# Nanobody design against RimM

The target was the 16S rRNA-processing protein RimM from Gammaproteobacteria.

Target sequence: MPQLEEGDYYWKDLMGCQVVTTEGYDLGKVVDMMETGSNDVLVIKANLKDAFGIKERLVPFLDGQVIKKVDLTTRSIEVDWDPGFLTTG

Starting nanobody, numbered sequentially like the target: DVQLVESGGGSVQAGGSLRLSCAASGRTSDIIIMAWFRQAPGKEREFVVAITPAGGSTSYADSVKGRFTISVDNAKDTVYLQMNSLKPEDTAVYYCAALTYGRRTGKLSNYWGLGTQVTVSS

The two are predicted to dock like this:
Amino acid sequence: MPQLEEGDYYWKDLMGCQVVTTEGYDLGKVVDMMETGSNDVLVIKANLKDAFGIKERLVPFLDGQVIKKVDLTTRSIEVDWDPGFLTTG
Amino acid sequence: DVQLVESGGGSVQAGGSLRLSCAASGRTSDIIIMAWFRQAPGKEREFVVAITPAGGSTSYADSVKGRFTISVDNAKDTVYLQMNSLKPEDTAVYYCAALTYGRRTGKLSNYWGLGTQVTVSS
């Protein structure tokens, strides 16, 4: 994991990354990050024709548990996340 | 578990202001995000704003930036939504939501309030 100015690095490098679930669902693109004091939260703008009717998703940056891979070369983030979370319950 | 109770909804003329409150109770130390969503008749529920109570970080939907402000009173486990320069398109039921993370269990859960109606007349 890169260590150079960690907070700035994650902000810059994560903006605009495509977020895809481990099952292959495209959640959308990172448009913002929120600080929690320990783990950040990704704010993801969903695609216009999202299958769940969701416009924005909030995905905690829990490395290992939720965040499975960050590929800064392809600008993609793989997450273990339910695409319908926060719509049903 | 967490319980969320919204208040402060009502009717106002366009250009007016309202202040919503969302009081959280129960296992509130597990809350990592408090958020407001809204749902207009015949439309999908949409994100309005979120705050991380511990970190104080906020994120606003583009449609409300500059008009709405979220804040938190951690002593009361309550978030507030100050809504200024209200427009008819802001008419909706506003729902408070919380995302919790149990550090011992690793479990992520969400909770919703019952909602409060906001009506903006032209």
């Amino acid at each position: 994991m890169p260590q150079l100015e960690e907070g700035d690095y994650y902000w810059k490098d994560l903006m605009g990354c495509q977020v895809v679930t481990t099952e292959g669902y495209d959640l959308g693109k990172v448009v913002d990050m929120m600080e929690t004091g320990s783990n950040d939260v990704l704010v993801i703008k969903a695609n216009l024709k999202d299958a769940f009717g969701i416009k924005e998703r909030l995905v905690p940056f829990l490395d290992g548990q939720v965040i499975k891979k960050v590929d800064l070369t392809t600008r993609s983030i793989e997450v273990d996340w339910d695409p319908g979370f926060l719509t049903t319950g | 578990d967490v319980q969320l109770v919204e208040s402060g909804g009502g009717s106002v003329q366009a250009g007016g202001s309202l202040r919503l409150s969302c009081a959280a109770s129960g296992r509130t130390s597990d809350i990592i995000i408090m958020a407001w969503f809204r749902q207009a008749p015949g439309k999908e529920r949409e994100f309005v704003v979120a705050i991380t109570p511990a970190g104080g970080s906020t994120s606003y939907a583009d449609s409300v930036k500059g008009r709405f402000t979220i804040s938190v009173d951690n002593a009361k486990d309550t978030v507030y939504l100050q809504m200024n320069s209200l427009k008819p398109e802001d008419t909706a039921v506003y729902y408070c939501a919380a995302l919790t993370y149990g550090r011992r269990t690793g479990k992520l859960s969400n909770y919703w309030g019952l909602g409060t109606q906001v009506t903006v007349s032209s």

Every structure and effect on binding described here came from a structure prediction model's assessment of the interface, not from measurement.

## CDR3 and CDR2 near target Leu62 and Met34

Candidate 1, L108F in CDR3, was predicted to weaken binding relative to the starting nanobody, which remained the working design. The binder's Leu108 had rested against target Pro60 and Leu62, whereas with phenylalanine the model could not place the nanobody reliably. The larger, stiffer ring may have fitted poorly in this version of the interface, but there were no dependable new contacts to confirm that.

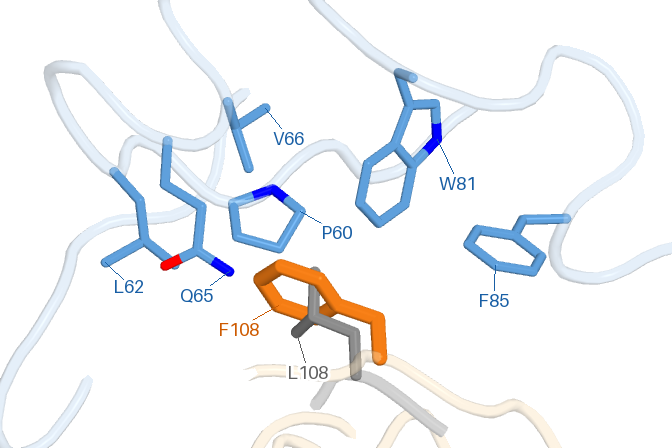
L108F near target Pro60, Leu62, Trp81 and Phe85, with the old side chain in gray, the new one in orange and target residues in blue. Dashes in these pictures mark polar contacts in a single prediction; the description keeps to bonds found in a majority of the models.

Candidate 2 made the CDR3 edit Y101H, was about level by the score and was not adopted. Tyr101 had packed against target Leu62 and formed a hydrogen bond with target Gln65. The shorter histidine kept the packing and lost the bond, suggesting that the bond contributed little or that its loss was offset.

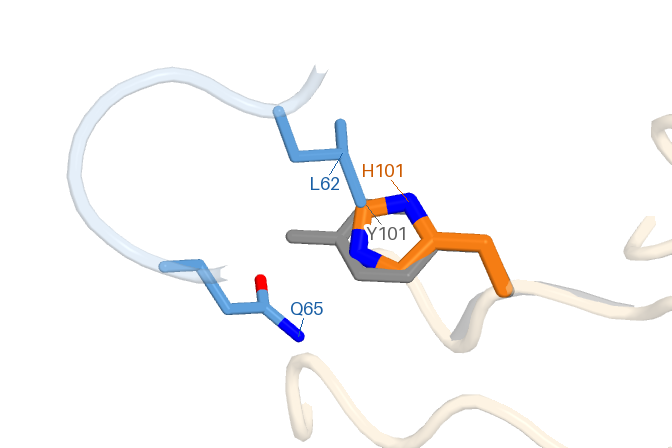
Y101H beside target Leu62 and Gln65.

G55A in CDR2, candidate 3, left predicted binding essentially unchanged. The glycine had only grazed target Glu35, Thr36 and Gly37, and alanine's methyl group made firmer contact with Glu35 and Thr36. The binder's framework residue Trp112 also gained a hydrogen bond to the backbone of target Thr88. These additions brought no net advantage, so glycine stayed.

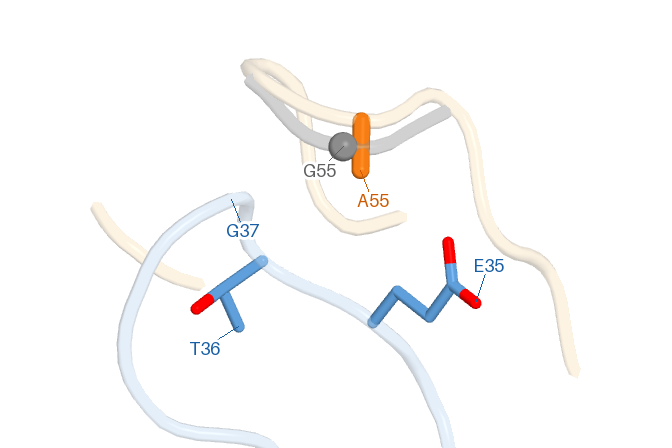
G55A next to target Glu35, Thr36 and Gly37.

Candidate 4, with I51A in CDR2, came out behind in the prediction and was dropped. Ile51 had made only marginal contact with target Met34, yet the alanine variant had no trustworthy binding pose. This position usually points into a nanobody's own core, so shortening it may have removed support for the neighbouring CDR2 residues that did face the target.

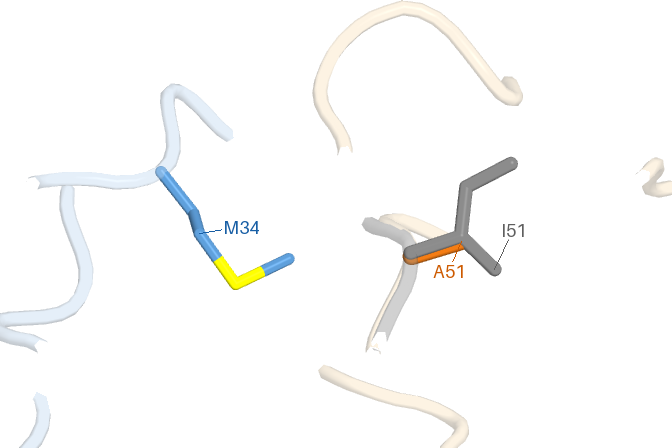
I51A and the nearby target residue Met34.

L108A, candidate 5, was predicted to destabilize the complex and was set aside. Alanine lacks most of the hydrocarbon that Leu108 had laid against target Pro60 and Leu62, and the resulting pose was uncertain. With both a larger and a smaller side chain faring worse in the starting nanobody, the position appeared sensitive to how well it filled the available space.

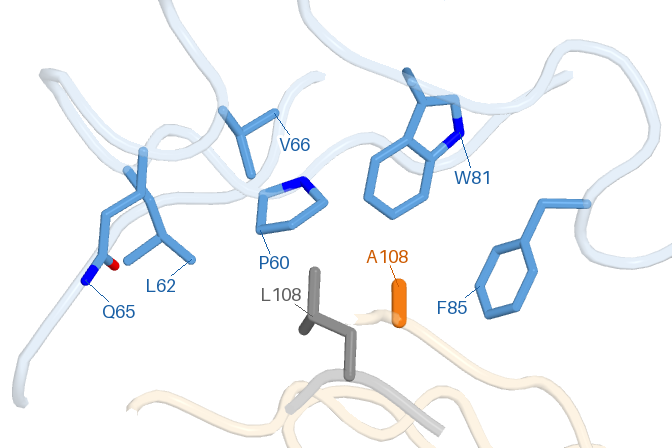
L108A with target Pro60, Leu62, Trp81 and Phe85 around it.

Candidate 6 introduced G102D in CDR3 and was computed to be neutral. Neither glycine nor aspartate made lasting contact with the target, so the added negative charge apparently had nothing to attract or repel. The working design was still the starting sequence.

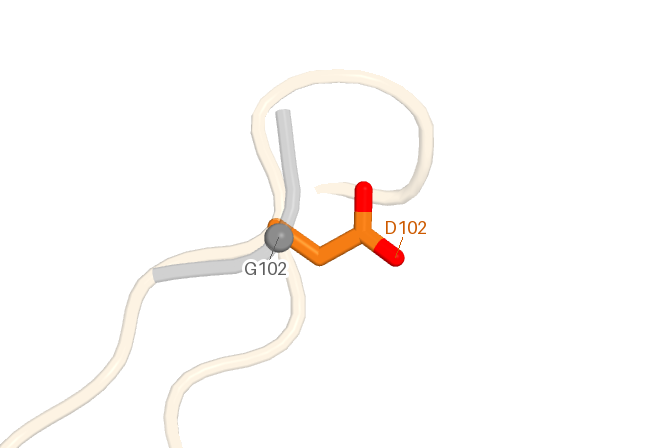
G102D, with no target residue near enough to be drawn.

## CDR2 along target Val31 to Thr36

Candidate 7 combined I51L + T52F + T58N, all in CDR2, and was inferior by the score. Of the original residues, Thr52 had been the most engaged, packing against target Met34, Glu35 and Thr36 and hydrogen bonding to the Glu35 backbone. The binder's Ile51 had only brushed target Met34, and its Thr58 had brushed target Asp32 and Met34. The variant could not be positioned with confidence and was discarded. Crowding by the ring at position 52 was one possible cause, but the loss could not be assigned to any single edit.

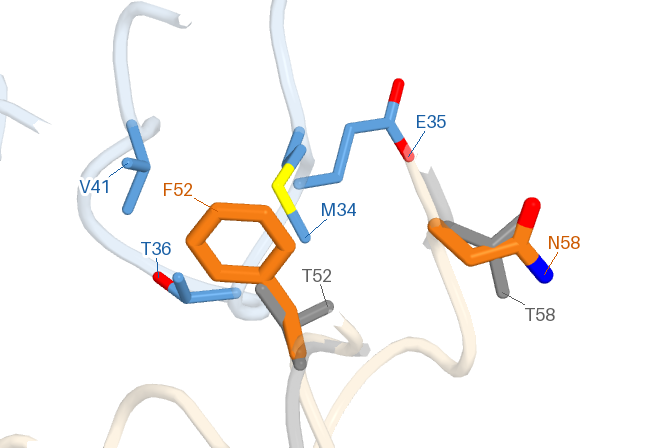
T52F + T58N laid onto the earlier design's pose, near target Met34, Glu35, Thr36 and Val41.

A54S in CDR2 made no appreciable difference to predicted binding in candidate 8 and was not kept. Ala54 had lightly touched target Thr36, while serine found no steady partner for its hydroxyl. The binder's Ile33 exchanged contact with target Leu58 for target Met34, and the binder's Thr52 lost its hydrogen bond to the target Glu35 backbone. The interface seemed to absorb these small rearrangements.

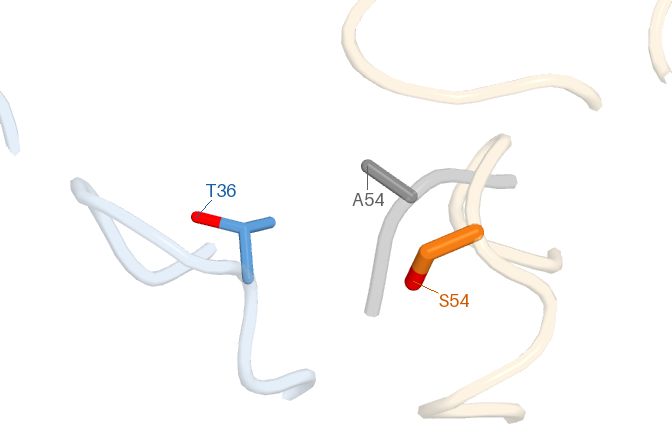
A54S near target Thr36.

For candidate 9, the CDR2 edit S59Y was predicted to strengthen binding greatly. Serine had reached only target Met34, but tyrosine extended across target Val31, Asp32, Met34 and Val43, all in strands. A broad aromatic ring suits such a surface because it can cover exposed valine and methionine side chains while its hydroxyl remains compatible with a polar rim. That coverage probably outweighed the lost contact between the binder's Phe47 and target Leu58. This candidate became the working design.

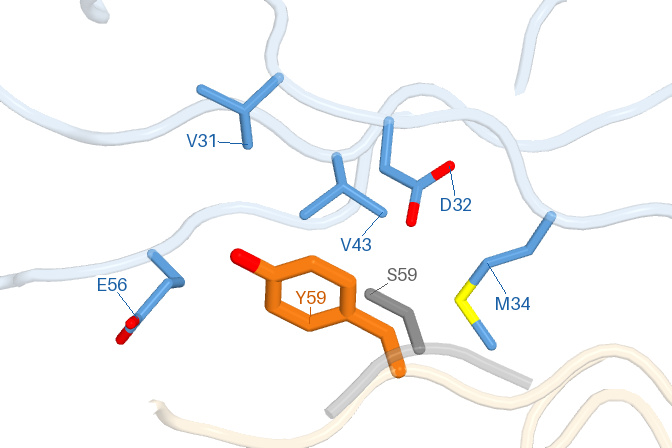
S59Y against target Val31, Asp32, Met34 and Val43.

Candidate 10 added S57L, also in CDR2, and came out far behind in the prediction. Ser57 had sat against target Met34 and hydrogen bonded to the backbone of target Glu35, while the leucine variant gave no reliable pose. Leucine is bulkier and has no hydroxyl, so it may have disrupted a close, polar approach to the target's main chain. Serine was retained.

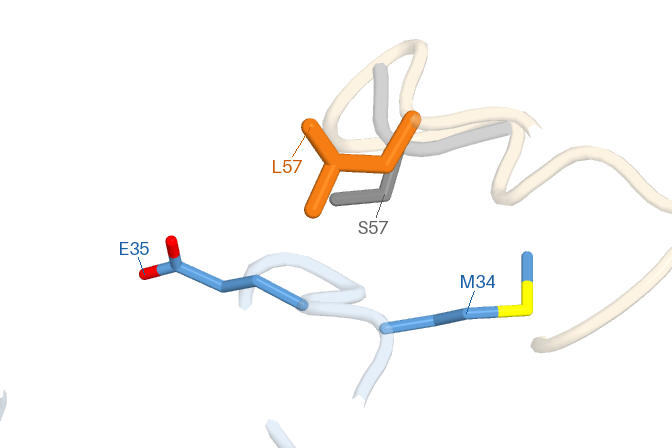
S57L beside target Met34 and Glu35.

## The target's Gln65 loop and Met34 strand

G106K in CDR3, candidate 11, was computed to be favorable and joined S59Y in the working design. Lysine made the same hydrogen bond to target Gln65 through its backbone that glycine had made, and the binder's Arg103 lost a hydrogen bond to target Ser38. The contacts therefore did not explain the gain. Replacing glycine might have restrained the loop, or the positive charge might have suited this acidic target.

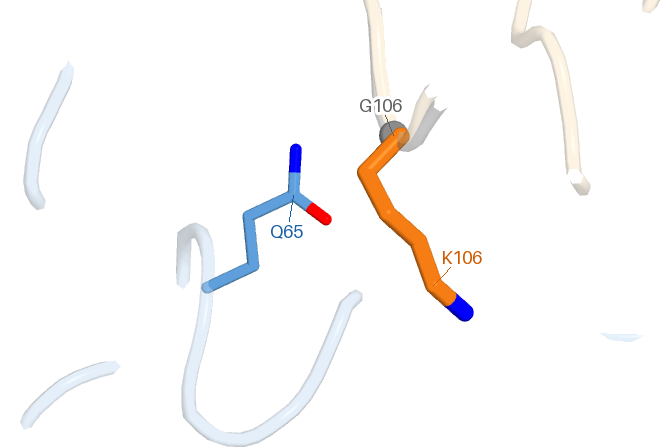
G106K next to target Gln65.

Candidate 12 applied Y101H to this new working design, and predicted binding was about the same. This time histidine preserved both of tyrosine's interactions, the packing against target Leu62 and the hydrogen bond to target Gln65, although a salt bridge between the binder's Asp62 and target Lys45 disappeared. Either polar aromatic residue seemed adequate here, and tyrosine stayed.

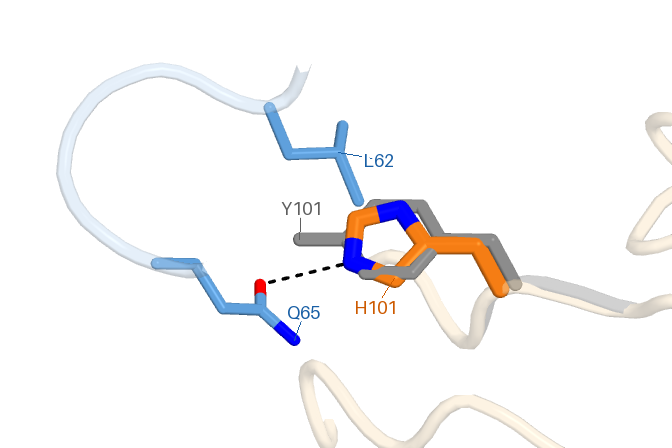
Y101H with target Leu62 and Gln65.

Y59S restored the original CDR2 residue in candidate 13 and was markedly inferior by the score. Serine kept the contact with target Met34 but gave up target Val31, Asp32 and Val43. The reversal supported the view that covering this strand surface mattered, even with the binder's Lys106 present. The working design kept Tyr59.

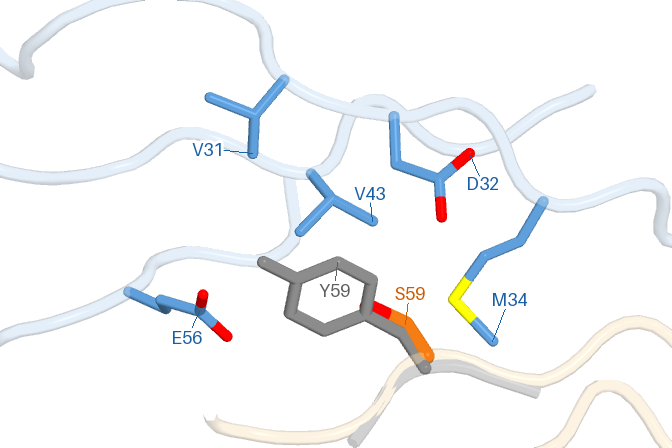
Y59S over target Val31, Asp32, Met34 and Val43.

## Around target Met34, Pro60 and the Trp81 to Leu86 loop

Candidate 14 carried T52L + L108F + N110D, spanning CDR2 and CDR3, and was predicted to stabilize the complex. In CDR2, Leu52 gave up threonine's contact and hydrogen bond with target Glu35, kept target Met34 and Thr36, and reached target Val41, making the contact more hydrophobic. In CDR3, Leu108 had by now been lying against target Leu62 and Trp81, whereas Phe108 met target Pro60, Val66, Trp81 and Phe85, a nonpolar cluster well suited to a ring. Asp110 kept asparagine's packing against target Phe85 and replaced its packing against target Leu86 with a hydrogen bond to that residue's backbone.

Elsewhere, the binder's Ile33 and Phe37 both gained contact with target Leu86, and Phe37 also reached target Ile54. The binder's Tyr59 lost target Val31, and the salt bridge from binder Asp62 to target Lys45 was lost too. All three edits entered the working design, with the credit belonging to the set. Since L108F alone had been unfavorable in the starting nanobody, its fit presumably depended on the companion edits, the earlier ones, or both.

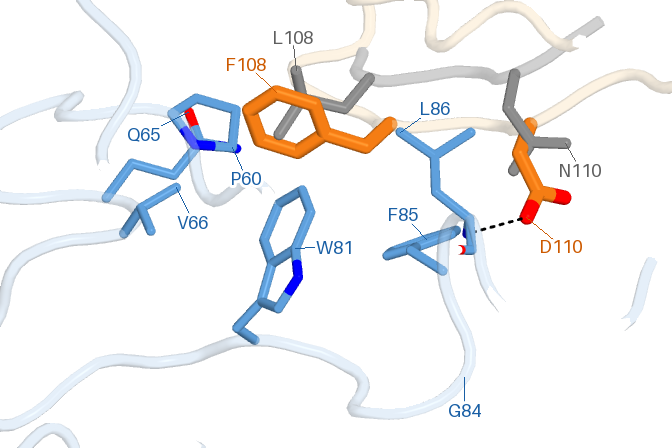
L108F + N110D among target Pro60, Val66, Trp81, Phe85 and Leu86.

Candidate 15 tried A54S in this setting and came out level in the prediction. Alanine and serine both only skimmed target Thr36, and a new contact between the binder's Trp112 and target Thr88 brought no evident benefit. Position 54 looked peripheral, and alanine was left in place.

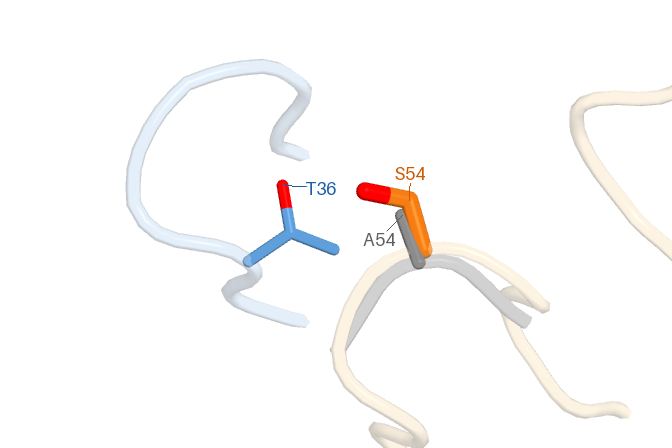
A54S alongside target Thr36.

A50W in CDR2, candidate 16, was computed to be highly unfavorable and was rejected. Ala50 had packed directly against target Met34, and with tryptophan the model found no convincing pose. The likely reason was lack of room: where a methyl group already meets the target, a large double ring can force the surfaces apart, however well its chemistry matches.

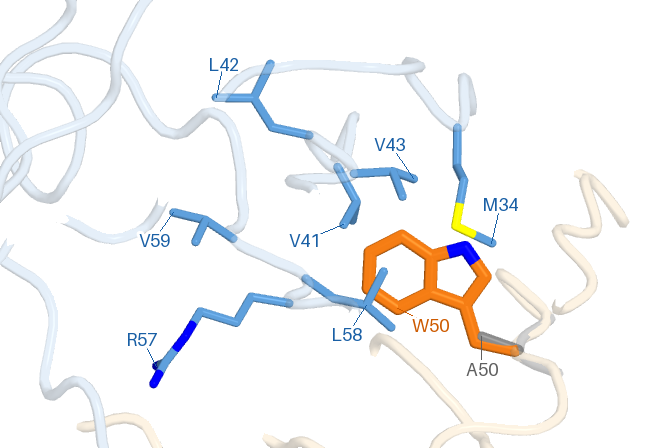
A50W laid onto the earlier design's pose, near target Met34, Val41, Val43 and Leu58.

Candidate 17, F108V, was predicted to weaken binding sharply, so phenylalanine was retained. Valine still touched target Trp81 and Phe85 but no longer reached target Pro60 or Val66. The binder also lost the packing of its Ile33 against target Leu86 and its Phe47 against target Glu56, along with the backbone hydrogen bond from its Lys106 to target Gln65. A short side chain probably underfilled the site and unsettled the wider interface, in keeping with the earlier alanine result. This supported the ring's value in the current design, although valine was no substitute for a direct comparison with leucine.

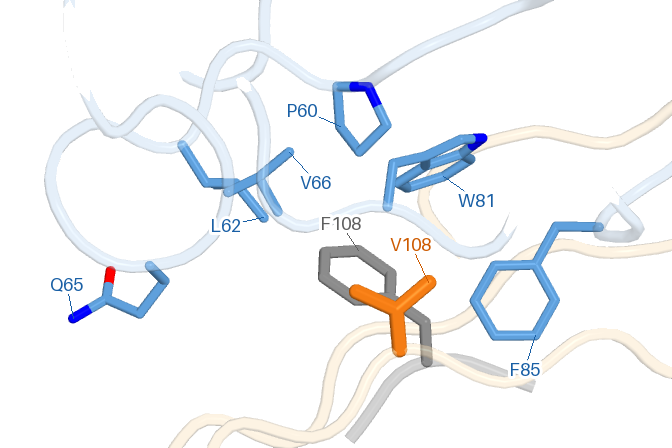
F108V amid target Pro60, Val66, Trp81 and Phe85.

With L99I in CDR3, candidate 18 came out behind in the prediction and was not carried forward. Leu99 had touched target Pro60, Trp81, Phe85 and Leu86, but isoleucine kept only Phe85 and Leu86. The binder's Asp110 and Trp112 gained contacts with target Leu86 and Thr88 respectively, while its Ile33, Phe37 and Arg45 lost their packing against target Leu86, Ile54 and Thr88 respectively. The two isomers are similarly hydrophobic, so shape probably made the difference, with isoleucine branching closer to the backbone and fitting the cluster less well.

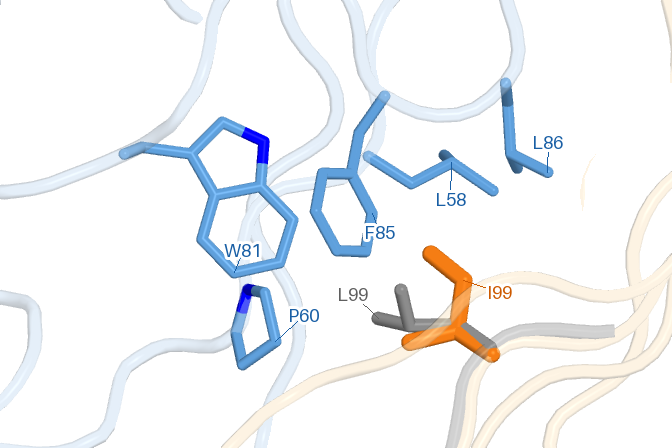
L99I near target Pro60, Trp81, Phe85 and Leu86.

Candidate 19, I33D + S109P + D110Y in CDR1 and CDR3, was far inferior by the score and was discarded. Ile33 had packed against target Val41, Leu58 and Leu86, and Ser109 had only slightly touched target Phe85. Asp110 had contacted target Phe85 and the target Leu86 backbone. The variant had no dependable pose. Burying aspartate against nonpolar residues could have been costly, proline could have distorted the loop, and tyrosine could have crowded it, but these effects were not separated.

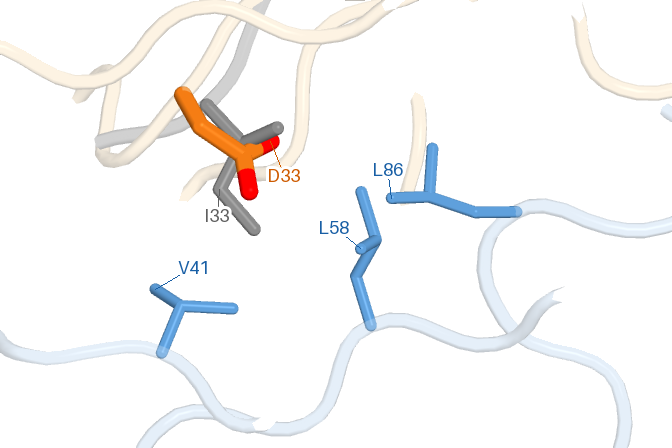
I33D laid onto the earlier design's pose, beside target Val41, Leu58 and Leu86.

## The whole interface

The best design overall was candidate 14, which differed from the start by T52L + S59Y + G106K + L108F + N110D. It was predicted to bind far more strongly than the starting nanobody, and its interface was modelled with confidence.

Final sequence: DVQLVESGGGSVQAGGSLRLSCAASGRTSDIIIMAWFRQAPGKEREFVVAILPAGGSTYYADSVKGRFTISVDNAKDTVYLQMNSLKPEDTAVYYCAALTYGRRTKKFSDYWGLGTQVTVSS

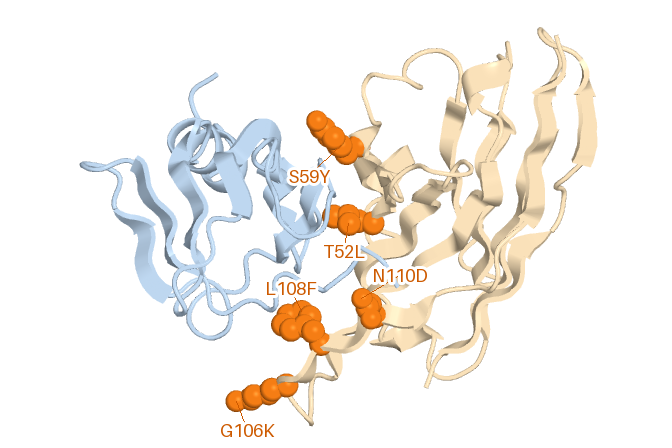
The final complex, with the target in pale blue, the binder in pale orange and the side chains that differ from the start as orange spheres.

The predictions favored a binder that covered two largely hydrophobic areas of RimM. On the strands around target Met34, they favored a large aromatic residue at binder position 59, with tyrosine reaching target Asp32 and Val43. Close by, they preferred a small residue at binder position 50 and a small polar one at 57, next to the target Glu35 backbone. Leucine at binder position 52 was accepted as part of a combination, and the binder's Ile33 linked target Val41 and Leu58 to Leu86.

At the cluster of target Pro60, Val66, Trp81 and Phe85, the predictions favored leucine at binder position 99 and a sizeable hydrophobic residue at 108, where phenylalanine suited the final design but not the starting one. They also favored lysine over glycine at binder position 106, for reasons the contacts left open, and accepted tyrosine or histidine at 101. The binder's Asp110 and its framework residues Phe37, Arg45 and Trp112 held the target loop from Phe85 to Gly89.

The changes to avoid, according to the predictions, were added bulk at binder positions 50 and 57, truncation at 51, 59 or 108, and isoleucine at 99. A charge at binder position 33 was suspect, though tested only in combination. Small edits at binder positions 54, 55 and 102 were tolerated but offered no predicted gain.